The surface this nanobody covers on ATP-dependent DNA ligase from Bradyrhizobium is a helix and its neighboring strands and loops, where leucines lie among acidic and other polar side chains.

The target sequence is: MAKLAPVGPDWVYEIKHDGYRLMVRKHDDRVRVFTRRGADWTARFPRIIQAARKIKATSFLLDGEGIVYDGKGMPNFALLHSREYDNEVSLCAFDLLELAGTEVRKQPLDERKSLLADLLMKVKDGVEFNEHIEGAGPMIFEHACKLGHEGIVAKRKDLPYESGRSRRWLKIKNPHSPAAKRVEDGSF

The starting binder is: QVQLVESGGGMVQPGGSLRLSCAASGFIFKLYSMSWVRRAPGKGPEWVSYINGVDGTTDYADSVKGRFTISRDNAKNTLYLQMNSLKPEDTALYYCARALHYGGGFIYDIWGQGTQVTVSS

This is the structural model for those sequences.
């Protein structure tokens, strides 16, 4: 762990799930899945594709984490990396960049998260909302660590979306998680 | 400038009807969920009704189900509340509010000034 979680009324916190960062784009009936570096992995994750097609909005762009759960209900990167469970990978979405032909990256995070929650409200399978939490960041981090999560992400609720590495998204890693011991190569 | 302006309140006898309007400006109204919230004299805010921005799904407090109908006209940037079979306990200041999902509930970040509804015999 490199830093303590920031505190203050402008911060929100999300559980950091152990998986692949994915962008999911829908235009009409076409859904595509891209990695952080832009590789097209659409064919790899049919559960995400099927779920996204059923979402009623005609177009959107989601930012999230592709994950697969183990028998204890926890995201498990080894299962994901093995490629044996690609049909079971779901998206834990944490941001919304476009909706119904409208660019929303410039809206504050709390507005983008609310639009995302509205969009996903009736989704039963394959895509889920990664809920954000207000409160005492260090207490939220302690709880996440006790449950075995990779850590948390602290975000400013009033700021627009930033592509790439952002100083405004602070990752507070659980030093005892499996993710803390893996080599990350950026391939998804 | 972001603004919500309610209208259509007034005095009505029990059993009567009123239609409230809420004009929105300064944000992309059609994307956002909206609520009506009311405040009776000496009471805190009470949620009345909700309409989802994405699919138009509605929900109502038990005390108003079957009597009140929320709707919206996205082309006119206007939210409505049709209030039928009004009762004295519906007397309140009625607010239009933009509803943001948070923590399993709603945060209301933009409010109007409210419109008074008084139901008296």

Every structure and binding effect here is computed, not measured. Numbering runs sequentially along each chain, without an antibody scheme. Mutations are always in the binder, and each mutant is compared with the parent sequence, the best design so far.

Here's the takeaway for H101V, in CDR3: predicted binding deteriorates. The histidine lies against target S114, A117 and D118, hydrogen bonding to D118 and, through its backbone, to S114. The mutant has no reliable pose, perhaps because valine cannot supply the polar side-chain contact.

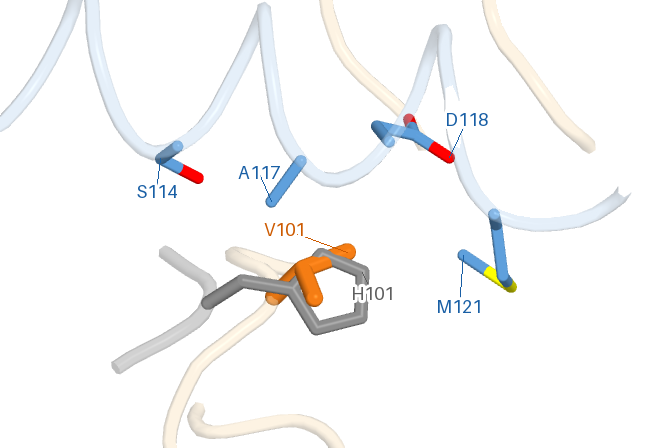
H101V beside target S114, A117 and D118, with the old side chain gray, the new one orange and target residues blue. Each close-up shows one of several predicted models, with close polar atoms joined by dashes; the text follows the consensus of the predictions, so the two can differ.

If the binder takes on Y50I/L100N, its engagement will likely be impaired. Y50 in CDR2 grazes target D118 and M121, while L100 in CDR3 rests on S114. The mutant cannot be placed with confidence, and either mutation could be responsible.

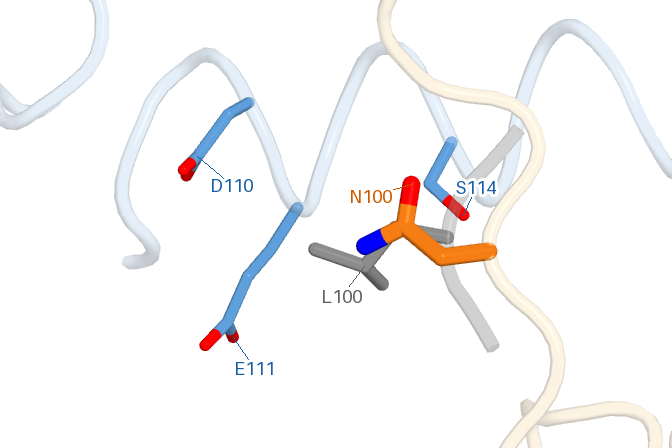
L100N beside target D110, E111 and S114.

The predicted consequence of A99Y/H101L is weakened binding. In CDR3, a large ring replaces an alanine that skims target S114, and leucine removes the histidine's ability to bond with D118. Crowding or lost polarity could matter, but the new pose is too uncertain to tell.

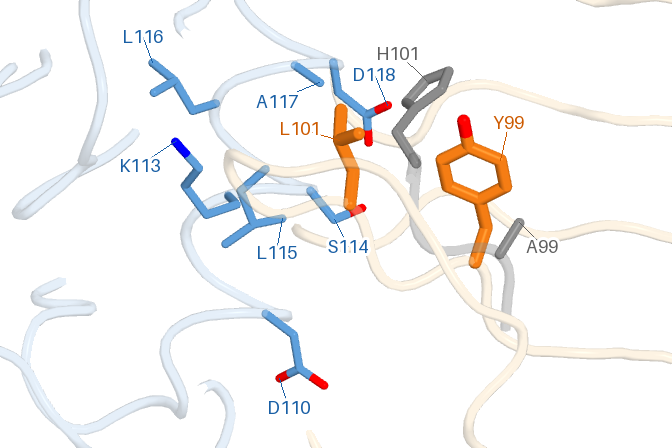
A99Y/H101L laid onto the parent's pose, near target S114, A117 and D118.

D55W renders the binder less potent in the prediction. This CDR2 aspartate forms a salt bridge with target K122. A bulky tryptophan may suit that polar spot poorly, though no dependable pose emerges.

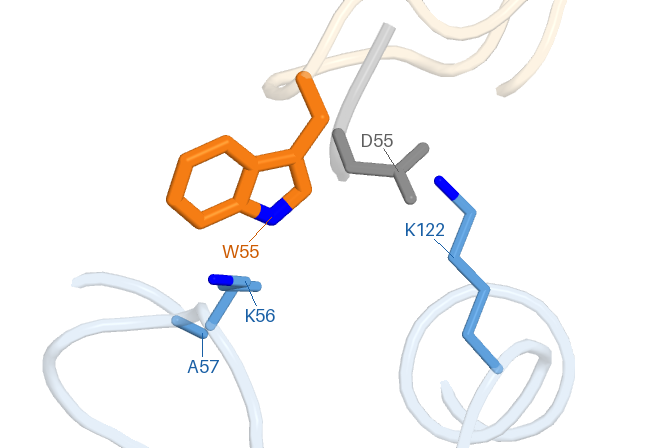
D55W laid onto the parent's pose, near target K56, A57 and K122.

G103N appears to improve computed binding, and it joins the parent sequence. The CDR3 glycine only brushes target E131, while asparagine also brushes H132 and I133. Such light contacts do not clearly explain the gain.

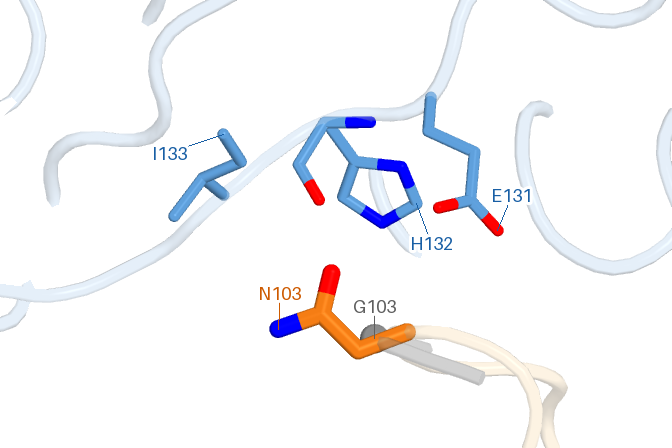
G103N beside target E131, H132 and I133.

Y32F/V54L is predicted to bind more strongly than the parent sequence, and both mutations carry forward. In CDR1, phenylalanine gives up tyrosine's hydrogen bond to target E111 but still lies against E111 and L115. In CDR2, leucine keeps valine's contacts with D118 and L119 and reaches L99, plausibly covering more nonpolar surface.

Other contacts shift too: binder N52 replaces S33 in bonding to target D118, binder I28 and L100 pick up Q107 and D110 respectively, and the D55 salt bridge opens. Neither mutation can take sole credit.

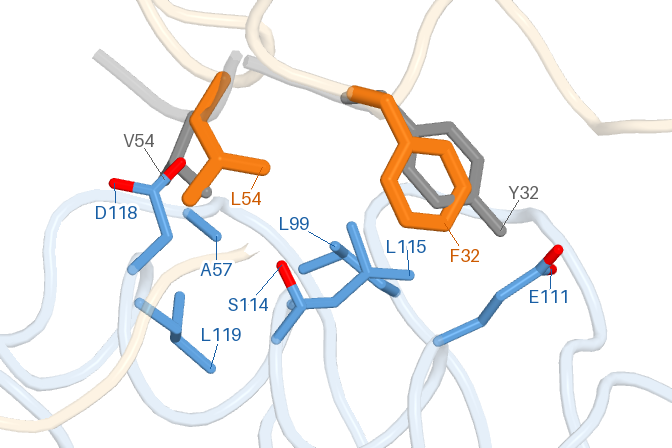
Y32F/V54L beside target L99, E111, L115, D118 and L119.

For L100R/N103G, the takeaway is that predicted binding deteriorates sharply. Arginine keeps leucine's contact with target S114 but loses D110. N103, which by now packs against target E131 and makes a backbone hydrogen bond to it, gives way to a glycine with no lasting contact. Binder N52 and L54 also let go of D118, suggesting a disturbance beyond CDR3.

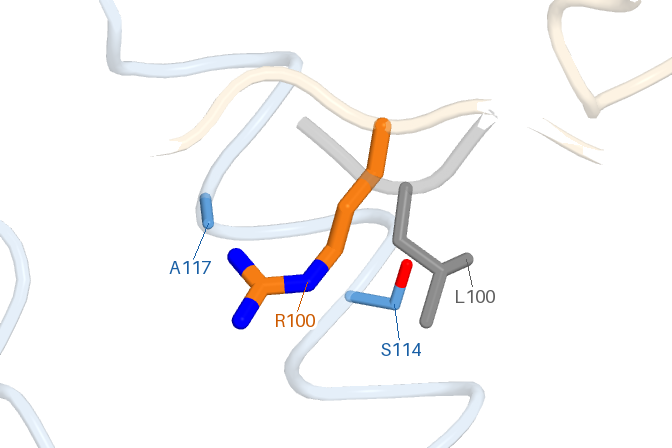
L100R near target S114 and A117, with the old binder laid onto the new pose.

With F32W, engagement is expected to be impaired. Tryptophan retains target E111 and L115 and adds S114, while binder L100 loses D110. The larger ring may be more than this spot on the helix comfortably accommodates.

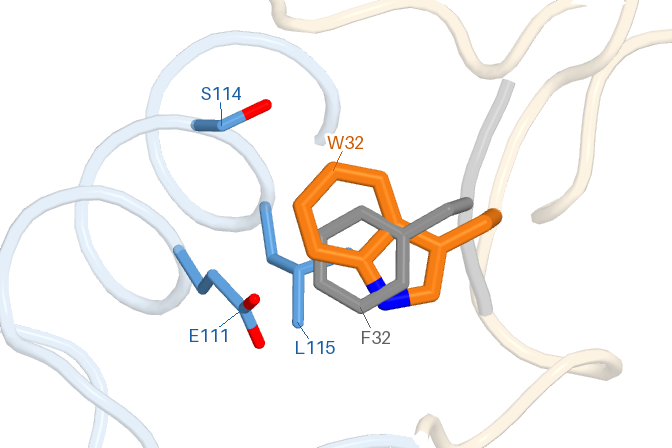
F32W beside target E111, S114 and L115.

The computed consequence of N52R is greatly weakened binding. The CDR2 asparagine hydrogen bonds to target D118, and the mutant finds no convincing pose. Arginine's charge complements aspartate, so its length is a likelier problem.

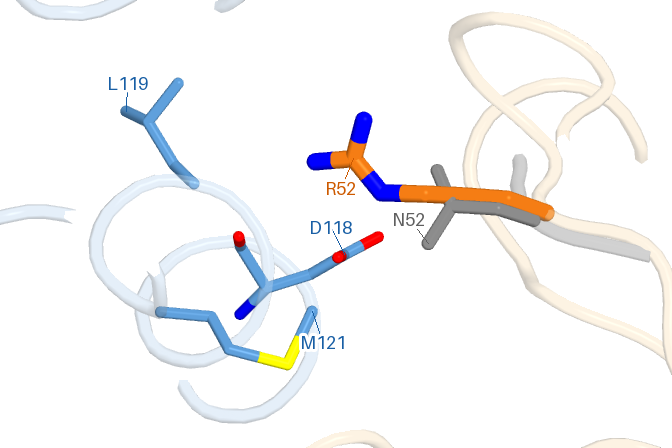
N52R laid onto the parent's pose, near target D118, L119 and M121.

K30T/R98H leaves the binder far less potent as modelled. K30 in CDR1 only grazes target T102, whereas R98 in CDR3 forms a salt bridge with E111. A shorter, mostly neutral histidine would struggle to keep that bridge, but the pose is uncertain and neither mutation is tested alone.

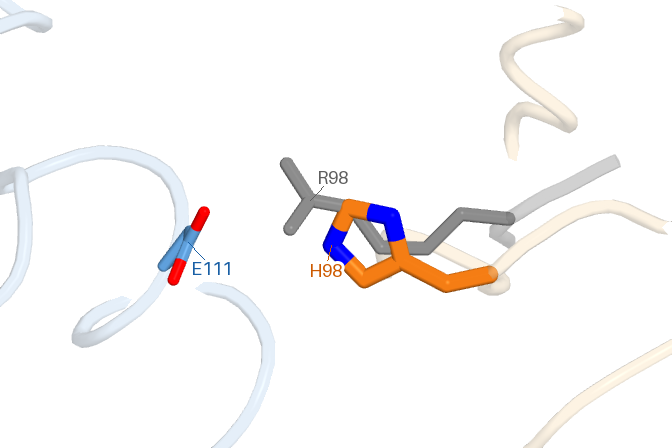
R98H beside target E111.

N52E/L54F appears to impair predicted binding severely. Glutamate replaces the hydrogen bond to target D118 with a nearby negative charge, which probably repels it. Phenylalanine keeps L99 and L119 and reaches target A57, but loses leucine's contact with D118.

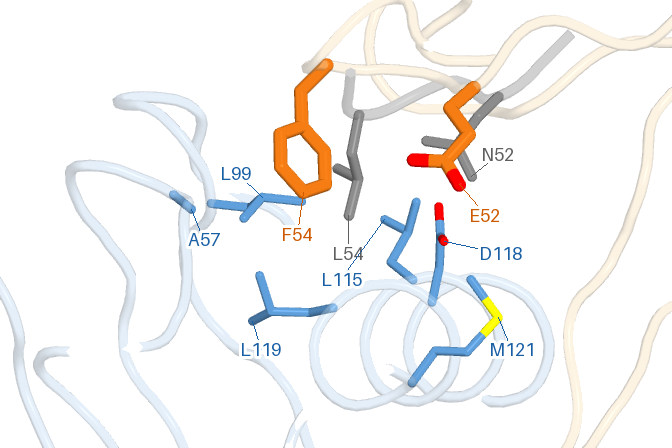
N52E/L54F beside target A57, L99, D118 and L119.

In the prediction, L31I/D55E seems to bind much less strongly than the parent sequence. In CDR1, isoleucine keeps target L115 but loses T102. D55 has no stable partner in this parent, and glutamate merely skims target K56 and K122. Binder N52 and L54 lose D118, and new hydrogen bonds from H101 and Y102 apparently do not compensate.

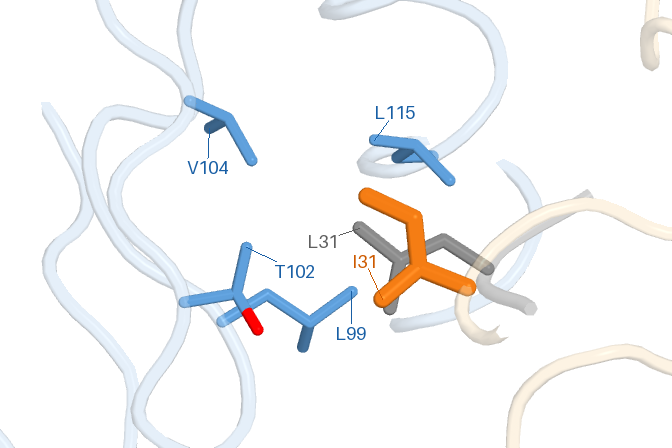
L31I beside target L99, T102 and L115.

Here's the takeaway for S33R/L54N: computed binding falls steeply. Arginine in CDR1, like the serine before it, hardly engages target D118. Asparagine gives up leucine's packing against L99, D118 and L119, and binder N52 loses its hydrogen bond. A polar group facing target leucines is a plausible cost, though arginine's bulk may contribute.

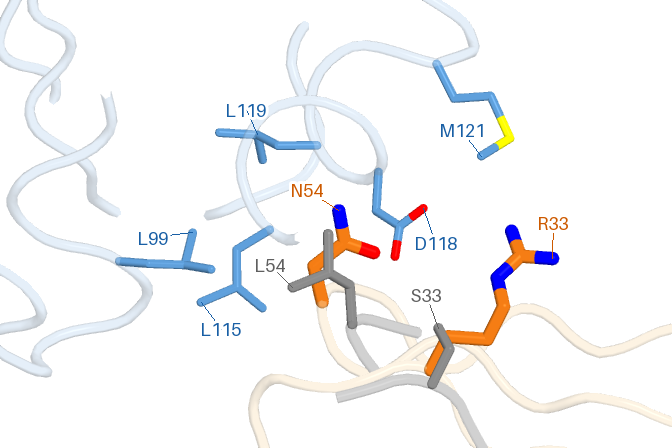
S33R/L54N beside target L99, D118, L119 and M121.

If the binder takes on Y102H/N103V, its modelled engagement is preserved, and the parent sequence stays. In CDR3, histidine trades tyrosine's contact with target E131 for hydrogen bonds to H132 and E134. Valine still touches E131 but lacks the backbone bond. These gains and losses may cancel.

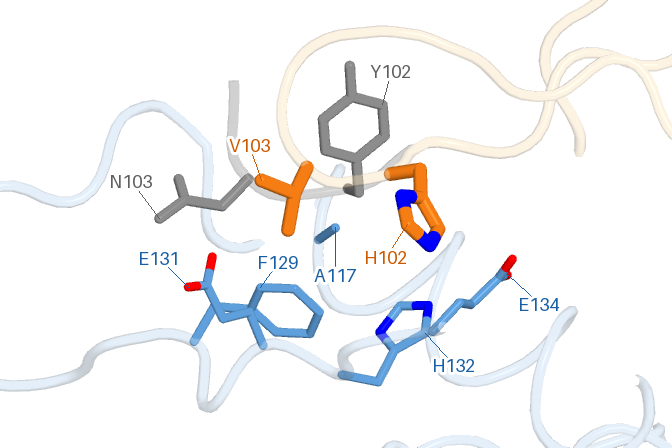
Y102H/N103V beside target E131, H132 and E134.

The expected consequence of I107L is essentially unchanged binding, so it is not kept. Neither side chain at this CDR3 position makes a sustained contact with the target.

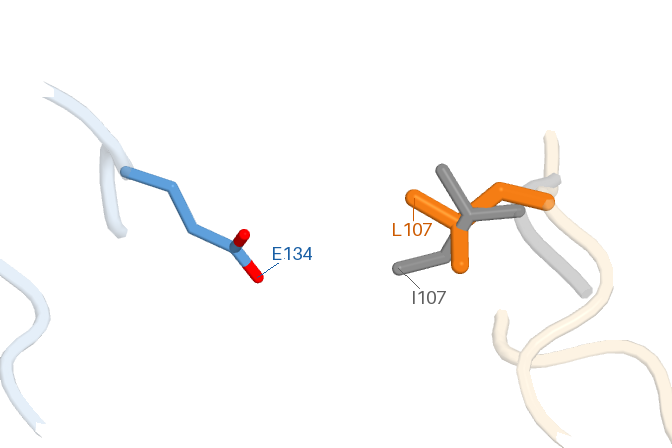
I107L with target E134.

N52S renders the binder neither more nor less potent in the prediction, and asparagine stays. Serine loses the bond to target D118, while binder K30 and L31 gain contacts with T102 and L99. That bond looks dispensable, so the earlier losses at position 52 more likely involve size or charge.

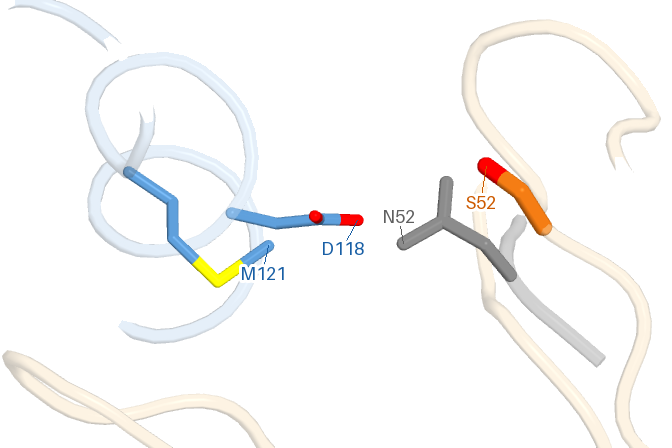
N52S beside target D118 and M121.

L31F/F32T appears to improve modelled binding, and both mutations enter the parent sequence. F31 keeps leucine's contacts with target T102 and L115 and adds L99 and A100, while T32 withdraws from E111 and L115. Moving the ring one position along may fit the nonpolar patch better, though the mutations are not separated. Binder K30 and H101 also gain hydrogen bonds to T102 and D118, and the D55 salt bridge returns.

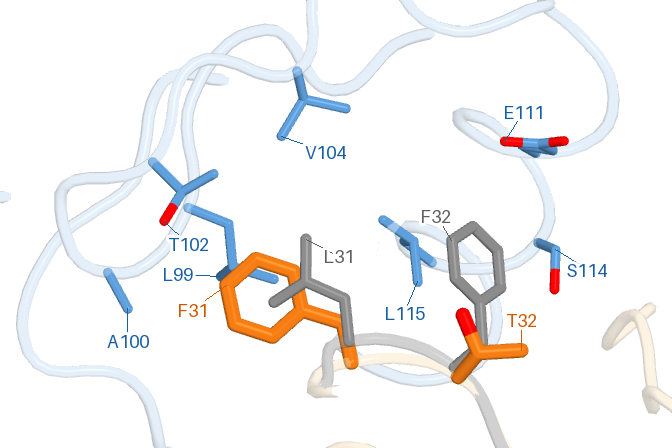
L31F/F32T beside target L99, A100, T102, E111 and L115.

N103G is predicted to bind about as strongly as the parent sequence, which is retained. Asparagine's packing against target F129 and E131 gives way to a backbone hydrogen bond with E131. Its earlier advantage seems to depend on context. This also points toward L100R as the trouble in L100R/N103G, although that parent differed.

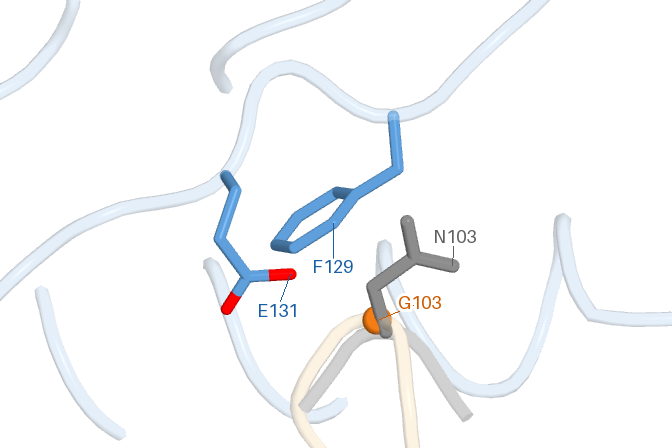
N103G beside target F129 and E131.

The best design overall carries L31F/Y32T/V54L/G103N. It is predicted to bind far better than the start, with moderate confidence in the interface.

Its sequence is: QVQLVESGGGMVQPGGSLRLSCAASGFIFKFTSMSWVRRAPGKGPEWVSYINGLDGTTDYADSVKGRFTISRDNAKNTLYLQMNSLKPEDTALYYCARALHYNGGFIYDIWGQGTQVTVSS

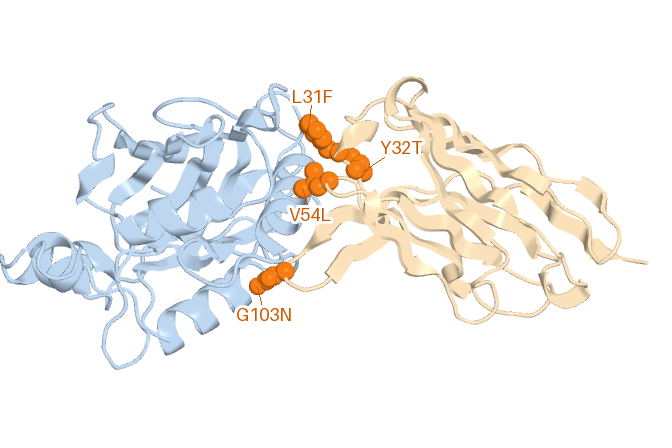
The final complex, with the target pale blue, the binder pale orange and side chains that differ from the start as orange spheres.

The predictions favor a binder that covers the target's leucines with nonpolar groups and meets its charges with well-sized polar ones. That means an aromatic at binder position 31 over target L99 and L115, paired with a small residue at 32, and leucine at 54 against L119. Along the helix, they favor keeping binder R98 opposite E111, L100 against D110 and S114, and H101 bonded to S114 and D118, with D55 near K122 just beyond. Position 52 does best small and neutral, while 102, 103 and 107 tolerate some change.

They disfavor tryptophan at 32 or 55, aliphatic replacements for H101, and long charged side chains at 52. Even on this acidic surface, every mutant that adds an arginine is predicted to bind far worse, so fit appears to matter more than opposite charge alone.